An antibody Fv against a Shewanella DUF2750 domain-containing protein

The starting design is an antibody Fv that sits across the strands, loops and one helix of its target, a DUF2750 domain-containing protein from Shewanella. All structures and binding effects described here are computed, not measured.

Target: MSMMSQVAAFCREVYKTKLLWTIEFEDESLLQWFEEDGSQVLPFWSSESRVTKVIELLKDFDSGVPTSIELDEFEAEWVLDLVASNIRIGPNWTGENLSGTTFEANEMIRRIYRQGKQTSKNT

Starting design: VH: QVQLVQSGAEVKKPGASVKVSCKAFGYIFTGYFIHWVRQAPGQGLEWVGWIFPFQGVTRYAQKFQGRVTMTRDTSISTAYMELSRLRSDDTAVYYCARQNNKLGFALDSWGQGTMVTVSS VL: DIQMTQSPSSVSASVGDRVTIACQASQYIYYVLNWYQQRPGKAPQLLIYKASTLQSGVPSRFSGSGSGTDFTLTINSLQPEDFATYYCQQSSSNVLTFGGGTKLEIK

Backbone model:
Amino acid sequence: MSMMSQVAAFCREVYKTKLLWTIEFEDESLLQWFEEDGSQVLPFWSSESRVTKVIELLKDFDSGVPTSIELDEFEAEWVLDLVASNIRIGPNWTGENLSGTTFEANEMIRRIYRQGKQTSKNT
Amino acid sequence: QVQLVQSGAEVKKPGASVKVSCKAFGYIFTGYFIHWVRQAPGQGLEWVGWIFPFQGVTRYAQKFQGRVTMTRDTSISTAYMELSRLRSDDTAVYYCARQNNKLGFALDSWGQGTMVTVSS
Amino acid sequence: DIQMTQSPSSVSASVGDRVTIACQASQYIYYVLNWYQQRPGKAPQLLIYKASTLQSGVPSRFSGSGSGTDFTLTINSLQPEDFATYYCQQSSSNVLTFGGGTKLEIK
């Protein structure tokens, strides 16, 4: 599945379920990632099963469990913090090197609503 | 409780190197940035750089680029800062501190500090 | 890099006084501004994060305010244990910057 296909799936699925998923560790810390260019990213997935597959694929994540955040909570309580801290969103990242496209947090929200509304009308 | 325990004081000659350790207790070491901050006698706080232990990614203040190396050993929950080509103005207390992203990315736990004295 | 200008550099005050410390960022940093207290001979300790939220265990006489570029730490009814140096610190990027510090001395 192409990177654009993974982004579209993220937006569609999050809009439908109203949930963003990531990895939480025992001390309640959440997964963080750095790109090669030094950019700080928070990876998110559109489903629990997607996170489970990532945890199974990547040994370093063995101590993590899937955790969810409601879309409304994310908009109200996270987006401003992420923008203020220059932290980007990595939607539905895959592969053994865990990589993919990144977006500024406000743009990620705009894409979720724009793409999700379009596809939910067809179902 | 979260605790950071640093190695003991060091006395060095100009041109030498020093390696300070910071052992973490009471949390998942790989999940939090470790910052190094120094303080010369009677002076303020100066950021040296950070390491993210999960990936081993580092960032250094421009002033220290080329002289500092930050590493970690995740098997013993320990971060290291090595400063080379020491000068007398590197005399300072060196602190390690943990960044907590849930607390506005603040440094919520600090080591006791390691005095490094560079005497000519 | 973002520069933090802290004022005053020192202040003498009496127990019971109200003290205000200012911190100004050279660029817009939203509310991602933290305050630390450092007692003589000790490591710094987190006092306030996100400009205005008190760390656990910090007395309510401490308060922080501001956003954007201008921030203030206020101590109401100064106590003997508040004799310390205070630092602001920005964390709105991959690079941390501290203010120069404000030394609070008892008159």
């Amino acid at each position: 599945m192409s990177m654009m296909s993974q982004v579209a799936a993220f937006c569609r699925e999050v809009y439908k379920t109203k949930l963003l998923w990531t990895i939480e560790f025992e001390d309640e810390s959440l997964l963080q990632w750095f790109e090669e260019d030094g950019s700080q990213v928070l990876p998110f997935w559109s489903s629990e099963s997607r996170v489970t597959k990532v945890i199974e694929l990547l040994k370093d994540f063995d101590s993590g469990v899937p955790t969810s955040i409601e879309l409304d909570e994310f908009e109200a309580e996270w987006v401003l913090d992420l923008v203020a801290s220059n932290i980007r969103i990595g939607p539905n990242w895959t592969g053994e090197n865990l990589s993919g496209t990144t977006f500024e947090a406000n743009e990620m929200i705009r894409r979720i609503y724009r793409q999700g509304k379009q596809t939910s009308k067809n179902t | 409780q979260v605790q950071l325990v640093q190695s003991g004081a060091e006395v060095k000659k100009p041109g030498a190197s020093v390696k300070v350790s910071c052992k973490a207790f009471g949390y998942i070491f790989t999940g939090y940035f470790i910052h190094w901050v120094r303080q010369a006698p009677g002076q303020g706080l100066e950021w040296v750089g950070w390491i993210f232990p999960f990936q081993g990614v580092t960032r250094y203040a421009q002033k220290f680029q080329g002289r500092v190396t930050m590493t970690r050993d995740t098997s013993i929950s320990t971060a290291y800062m090595e400063l080379s080509r020491l000068r007398s103005d590197d005399t300072a207390v060196y602190y390690c501190a943990r960044q907590n992203n849930k607390l506005g990315f603040a440094l919520d736990s600090w080591g006791q500090g390691t005095m490094v004295t560079v005497s000519s | 890099d973002i520069q933090m200008t802290q004022s005053p550099s020192s202040v003498s005050a009496s127990v019971g006084d109200r003290v205000t410390i200012a911190c100004q960022a050279s660029q817009y940093i939203y509310y991602v501004l933290n305050w630390y207290q450092q007692r003589p001979g000790k490591a710094p300790q987190l006092l306030i994060y996100k400009a205005s939220t008190l760390q656990s265990g910090v007395p309510s006489r401490f308060s922080g305010s501001g956003s954007g570029t201008d921030f203030t730490l206020t101590i109401n009814s100064l106590q003997p244990e508040d004799f310390a140096t205070y630092y602001c610190q920005q964390s709105s990027s991959n690079v941390l910057t501290f203010g120069g510090g404000t030394k609070l001395e008892i008159k």

Numbering runs sequentially along each chain instead of following an antibody scheme. Binder residues are labelled heavy or light.

In CDR-H1, heavy I28 and Y32 lie against the target loop from F25 to S29. Heavy F33, W50, F52, F54, Q55 and V57 gather around the target strand residues W33 and F34 and the adjoining Q32. From CDR-H3, heavy N101 reaches target Q32, heavy K102 pairs with target E28, and heavy F105 rests on target S85 and I87. Light Y30, Y31, V32 and K50 meet the target helix between L80 and A84, while light N94 hydrogen-bonds to the backbone of target G38. Each candidate is made from, and compared with, the best design so far, called the parent.

Candidate 1. The predicted effect of heavy Q55I + light Y31R on binding, judged against the parent, is a large reduction. In the parent, heavy Q55 hydrogen-bonds to the backbone of target F34, and light Y31 lies on target L80 and D81, hydrogen-bonding to the latter. Isoleucine has no polar side-chain group, and arginine replaces a flat ring with a flexible, charged chain. Either could be costly, but the candidate cannot be placed reliably on the target, so its contacts are unknown.

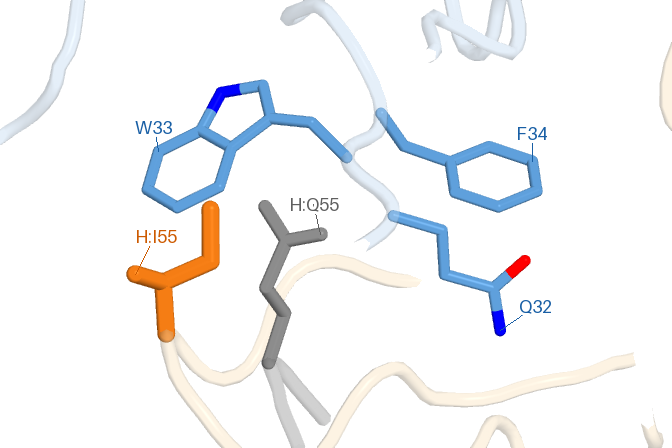
Heavy Q55I beside target Q32, W33 and F34, with the old side chain gray, the new one orange and target residues blue, as in all the close-ups. Only one of the repeated predictions is pictured each time, with dashes for its possible hydrogen bonds; the description keeps to bonds found in a majority of the models.

Candidate 2. Grafting heavy F33P onto the parent greatly improves its modelled grip on the target. The CDR-H1 phenylalanine touches target Q32 and F34, whereas proline touches only F34. Elsewhere, heavy W50 gains contact with target G38, and light Y31 adds a hydrogen bond to the backbone of target L80. A compact, rigid residue may relieve crowding or steady the loop, letting the rest of the interface settle. This candidate becomes the parent.

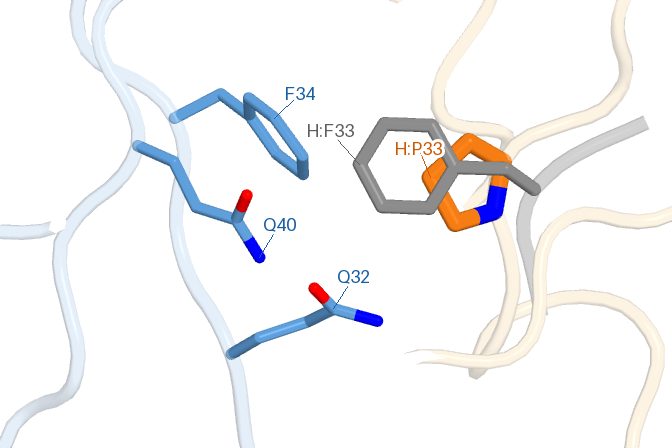
Heavy F33P with target Q32, F34 and Q40.

Candidate 3. In the heavy V57N + light Y31G variant, the computed bond with the target is far weaker than in the parent. Glycine in CDR-L1 gives up the tyrosine's hydrogen bonds and its packing against target L80, D81 and A84, and neighbouring light Y30 loses target V83. In CDR-H2, asparagine only grazes target F34, where valine supplies a nonpolar surface. Stripping the helix contacts looks like the larger loss, though the pair cannot be separated.

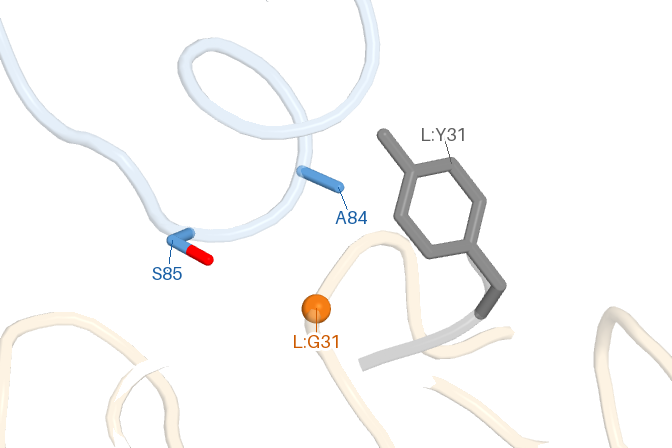
Light Y31G near target A84 and S85, with the old binder laid onto the new pose.

Candidate 4. Heavy Q55I + light K50A is expected to be strongly detrimental to binding, relative to the parent. The CDR-H2 isoleucine still touches target W33 but loses glutamine's packing and backbone hydrogen bond at target F34. Alanine in CDR-L2 removes the salt bridge to target D81, and heavy I28 also slips off target E26 and D27. Each edit removes a well-matched polar partner, and new contacts elsewhere, including heavy F52 on target W33, apparently do not compensate.

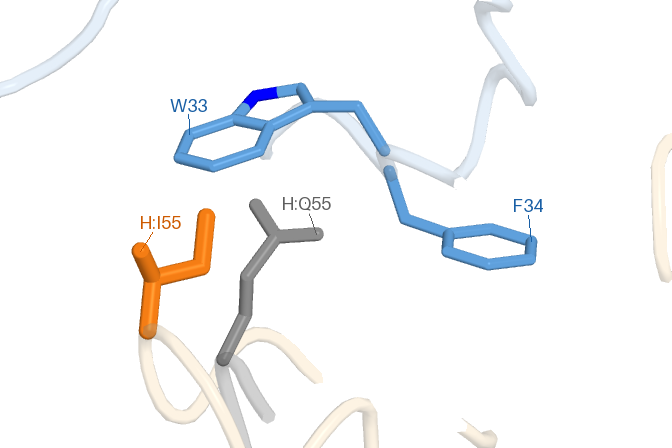
Heavy Q55I with target W33 and F34.

Candidate 5. The sequence containing heavy Y32L + heavy F52S is predicted to bind with about the same tightness as the parent. Leucine loses tyrosine's contact with target S29, while serine keeps target F34 but lets go of Q32. Heavy L103 picks up target I87, and hydrogen bonds from heavy G31 and K102 disappear. Neither aromatic ring seems essential here, but the edits are not kept.

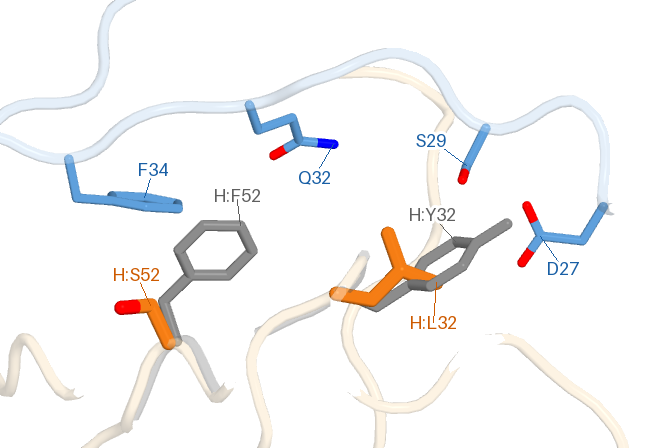
Heavy Y32L + heavy F52S with target D27, S29, Q32 and F34.

Candidate 6. The binder with light Y31R + light N94Y underperforms the parent in predicted binding. Arginine forms a salt bridge with target D81 but lacks tyrosine's packing and its hydrogen bonds to the helix backbone. Light Y30 and V32 also lose target V83 and A84. In CDR-L3, the new tyrosine rests on target G38 and S39 in place of a hydrogen bond to G38. Matching a charge may be a poor substitute for covering the helix, although either edit could contribute.

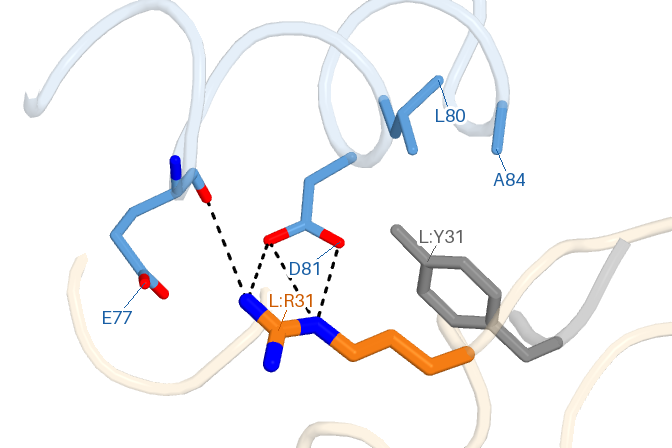
Light Y31R with target E77, L80, D81 and A84.

Candidate 7. The computed effect of heavy G31T + heavy F54M on binding is an improvement over the parent. Glycine offers only a backbone hydrogen bond to target Q32. Threonine keeps it, leans on target F25 and hydrogen-bonds to target S29. In CDR-H2, flexible methionine covers the same target residues as phenylalanine: W33, D60 and F61. The added CDR-H1 contacts are a plausible explanation, but a better methionine fit may also count. Both edits pass into the new parent.

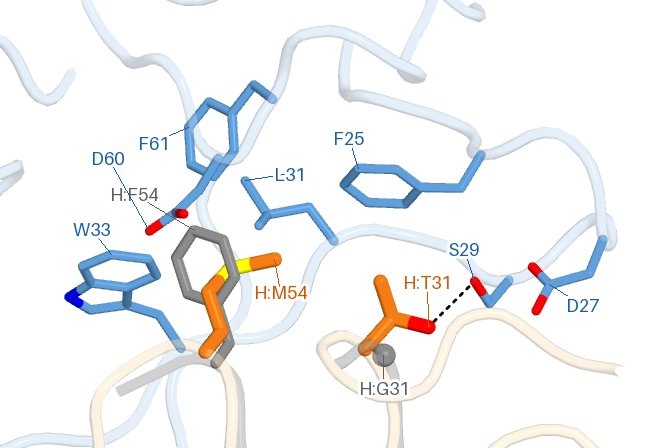
Heavy G31T + heavy F54M with target F25, S29, W33, D60 and F61.

Candidate 8. Grafting heavy N101T + heavy K102Y onto the parent leaves its predicted grip about unchanged. In this parent, heavy N101 only brushes target L30 and Q32, whereas threonine hydrogen-bonds to target Q32 and Q40. Tyrosine exchanges lysine's hydrogen bond to the backbone of target E28 for contact with target W78. The gains and losses in CDR-H3 may cancel, or may each be small. The parent stays.

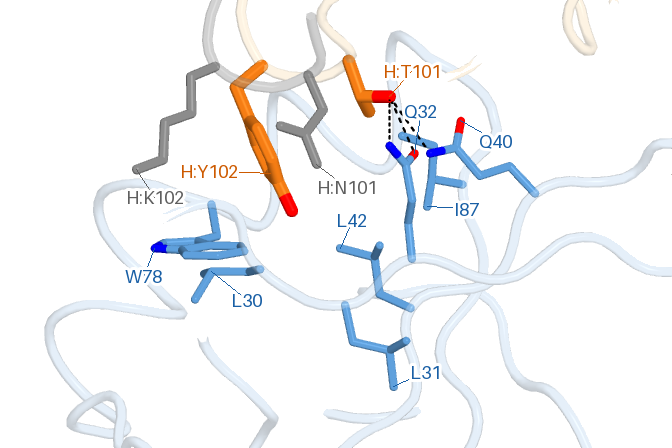
Heavy N101T + heavy K102Y with target L30, Q32, Q40 and W78.

Candidate 9. In the heavy T31N + heavy F105N variant, the modelled bond with the target is stronger than in the parent. Heavy N31 retains threonine's contacts and adds hydrogen bonds to the backbone of target L30 and Q32. An amide, which both donates and accepts, suits exposed loop backbone. Heavy N105 trades packing on target S85 and I87 for a hydrogen bond to target Q40, and heavy R59 now engages target D37 and G38. Either edit could drive the gain, and both are carried forward.

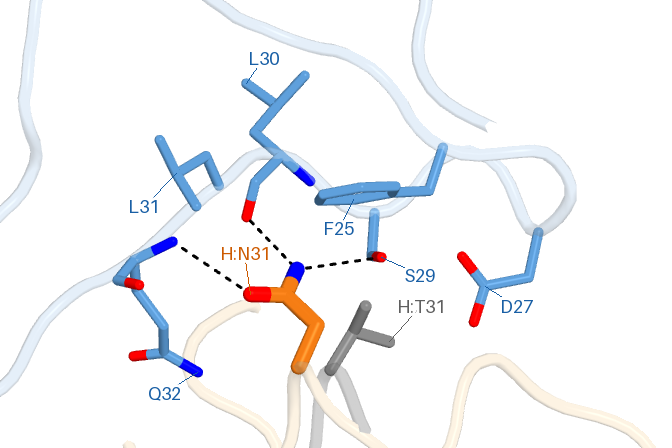
Heavy T31N with target F25, S29, L30 and Q32.

Candidate 10. Heavy N101Q + heavy K102Y is expected to be roughly neutral for binding, relative to the parent. Glutamine lies against target I87 instead of hydrogen-bonding to target Q32. Tyrosine again loses the bond to target E28, this time touching target S29 and bonding to the backbone of target L30. Its change of partners since candidate 8 suggests that it has no single preferred site. Neither edit is kept.

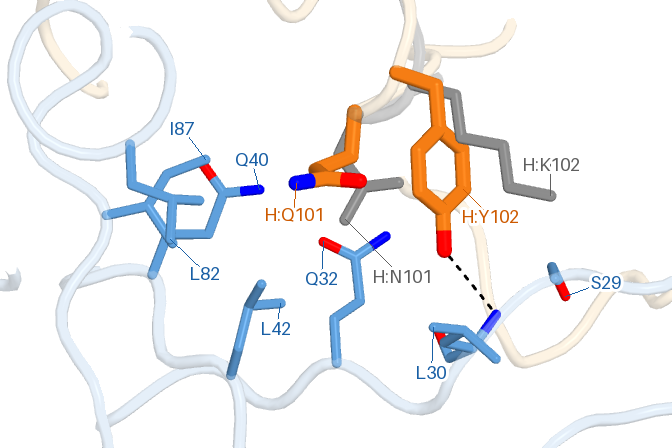
Heavy N101Q + heavy K102Y with target S29, L30, Q32 and I87.

Candidate 11. The sequence containing heavy N101L is computed to bind about as tightly as the parent. Leucine replaces the hydrogen bond to target Q32 with packing against target Q32 and L42, while heavy N31 loses its bond to the backbone of target Q32. This CDR-H3 position borders both polar and nonpolar groups, which may explain why it tolerates either kind of side chain. The parent is retained.

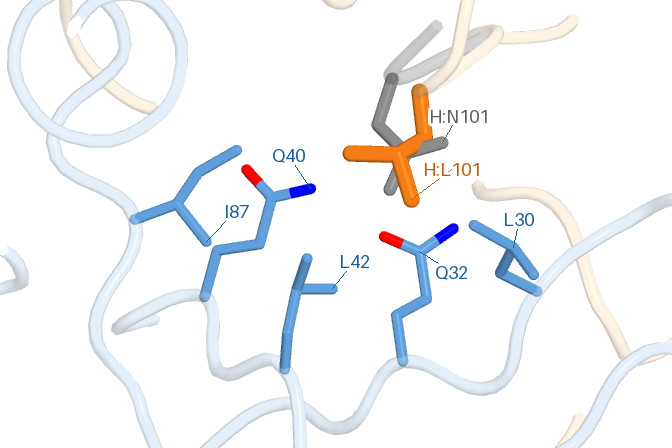
Heavy N101L with target L30, Q32, Q40, L42 and I87.

Candidate 12. The binder with heavy N31T + light S92R roughly matches the parent in predicted binding. Threonine gives up asparagine's extra bonds to the backbone of target L30 and Q32. In CDR-L3, arginine hydrogen-bonds to the backbone of target V83 and A84, on a helix that serine scarcely reaches. Either that gain offsets the loss, or asparagine adds little over threonine and candidate 9 owes more to heavy F105N. The parent stays.

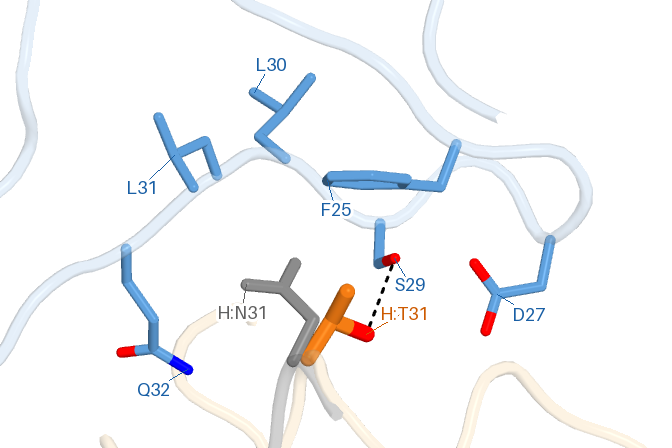
Heavy N31T with target F25, S29, L30 and Q32.

Candidate 13. The modelled effect of heavy I28R + heavy Q99N on binding, judged against the parent, is about neutral. Arginine in CDR-H1 keeps the contact with target F25 and the backbone bond to target D27. It adds a salt bridge to target E26 and hydrogen bonds to target D60, D62 and S63. Shortening heavy Q99 in CDR-H3 removes only glancing contacts. The contacts alone do not explain the lack of gain, though stripping water from charged groups may cost what the new bonds return. Neither edit is kept.

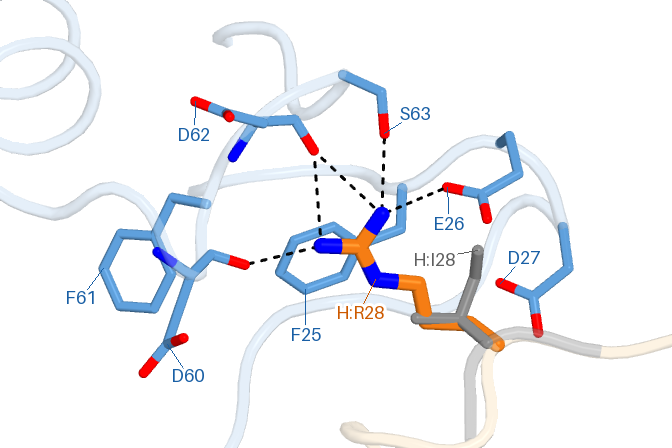
Heavy I28R with target F25, E26, D27, D60, D62 and S63.

Candidate 14. Grafting heavy I28N + light N94T onto the parent leaves its computed grip essentially unchanged. Heavy N28 still touches target F25 and bonds to target D27 through its own backbone, an interaction that needs no particular side chain. Light T94 only skims target G38, losing asparagine's hydrogen bond there, which therefore seems to contribute little. The parent is retained.

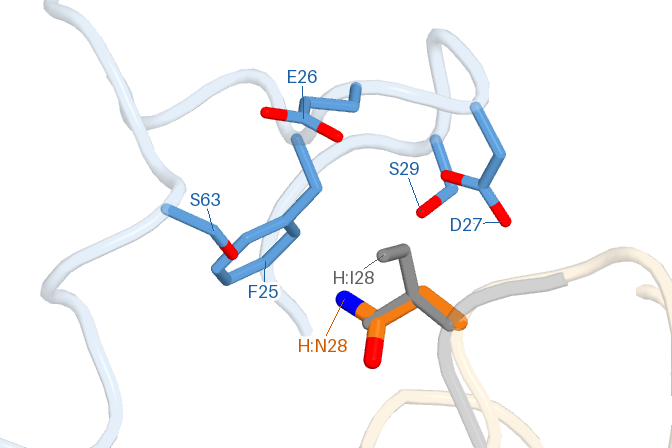
Heavy I28N with target F25, E26, D27, S29 and S63.

Candidate 15. Heavy K102A is predicted to be about neutral for binding, relative to the parent. Lysine hydrogen-bonds to the backbone of target E28, whereas alanine makes no lasting contact with the target. Because the edit stands alone, it is good evidence that this bond is dispensable, perhaps because holding a flexible lysine still costs about as much as the bond provides. The edit is not kept.

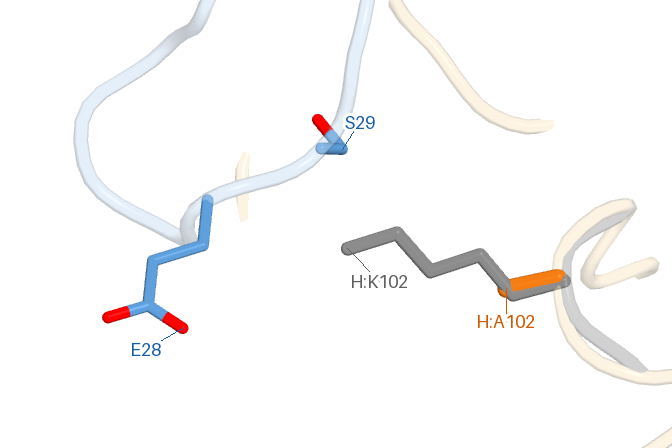
Heavy K102A with target E28 and S29.

The best design overall is candidate 9, which differs from the start by heavy G31N + heavy F33P + heavy F54M + heavy F105N. It is predicted to bind far better than the starting design, and its interface is modelled with confidence.

Final design: VH: QVQLVQSGAEVKKPGASVKVSCKAFGYIFTNYPIHWVRQAPGQGLEWVGWIFPMQGVTRYAQKFQGRVTMTRDTSISTAYMELSRLRSDDTAVYYCARQNNKLGNALDSWGQGTMVTVSS VL: DIQMTQSPSSVSASVGDRVTIACQASQYIYYVLNWYQQRPGKAPQLLIYKASTLQSGVPSRFSGSGSGTDFTLTINSLQPEDFATYYCQQSSSNVLTFGGGTKLEIK

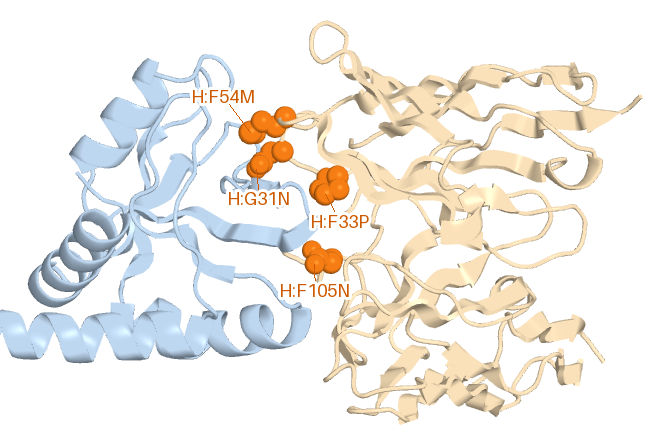
The whole final complex, with the target pale blue, the binder pale orange and the side chains that differ from the start as orange spheres.

The predictions favor a binder that holds both the target helix around D81 and the target strand at W33 and F34. On the helix, they favor light Y31, whose ring and hydroxyl combine packing with hydrogen bonding, beside the positive charge of light K50. On the strand, they favor a hydrogen-bonding amide at heavy Q55, flanked by nonpolar heavy W50, M54 and V57. Compact proline in place of heavy F33 is the one gain traced to a single edit. Small polar side chains are also favored, threonine or asparagine at heavy 31 and asparagine at heavy 105, though that evidence comes from paired edits.

Heavy 28, 101 and 102 tolerate varied chemistry, and extra contacts there bring no evident predicted benefit. The edits to avoid are those that remove light Y31, heavy Q55 or light K50, with caution also due for a polar residue at heavy 57 or a bulky one at light 94. Each appears only in paired edits, but every such pair weakens predicted binding.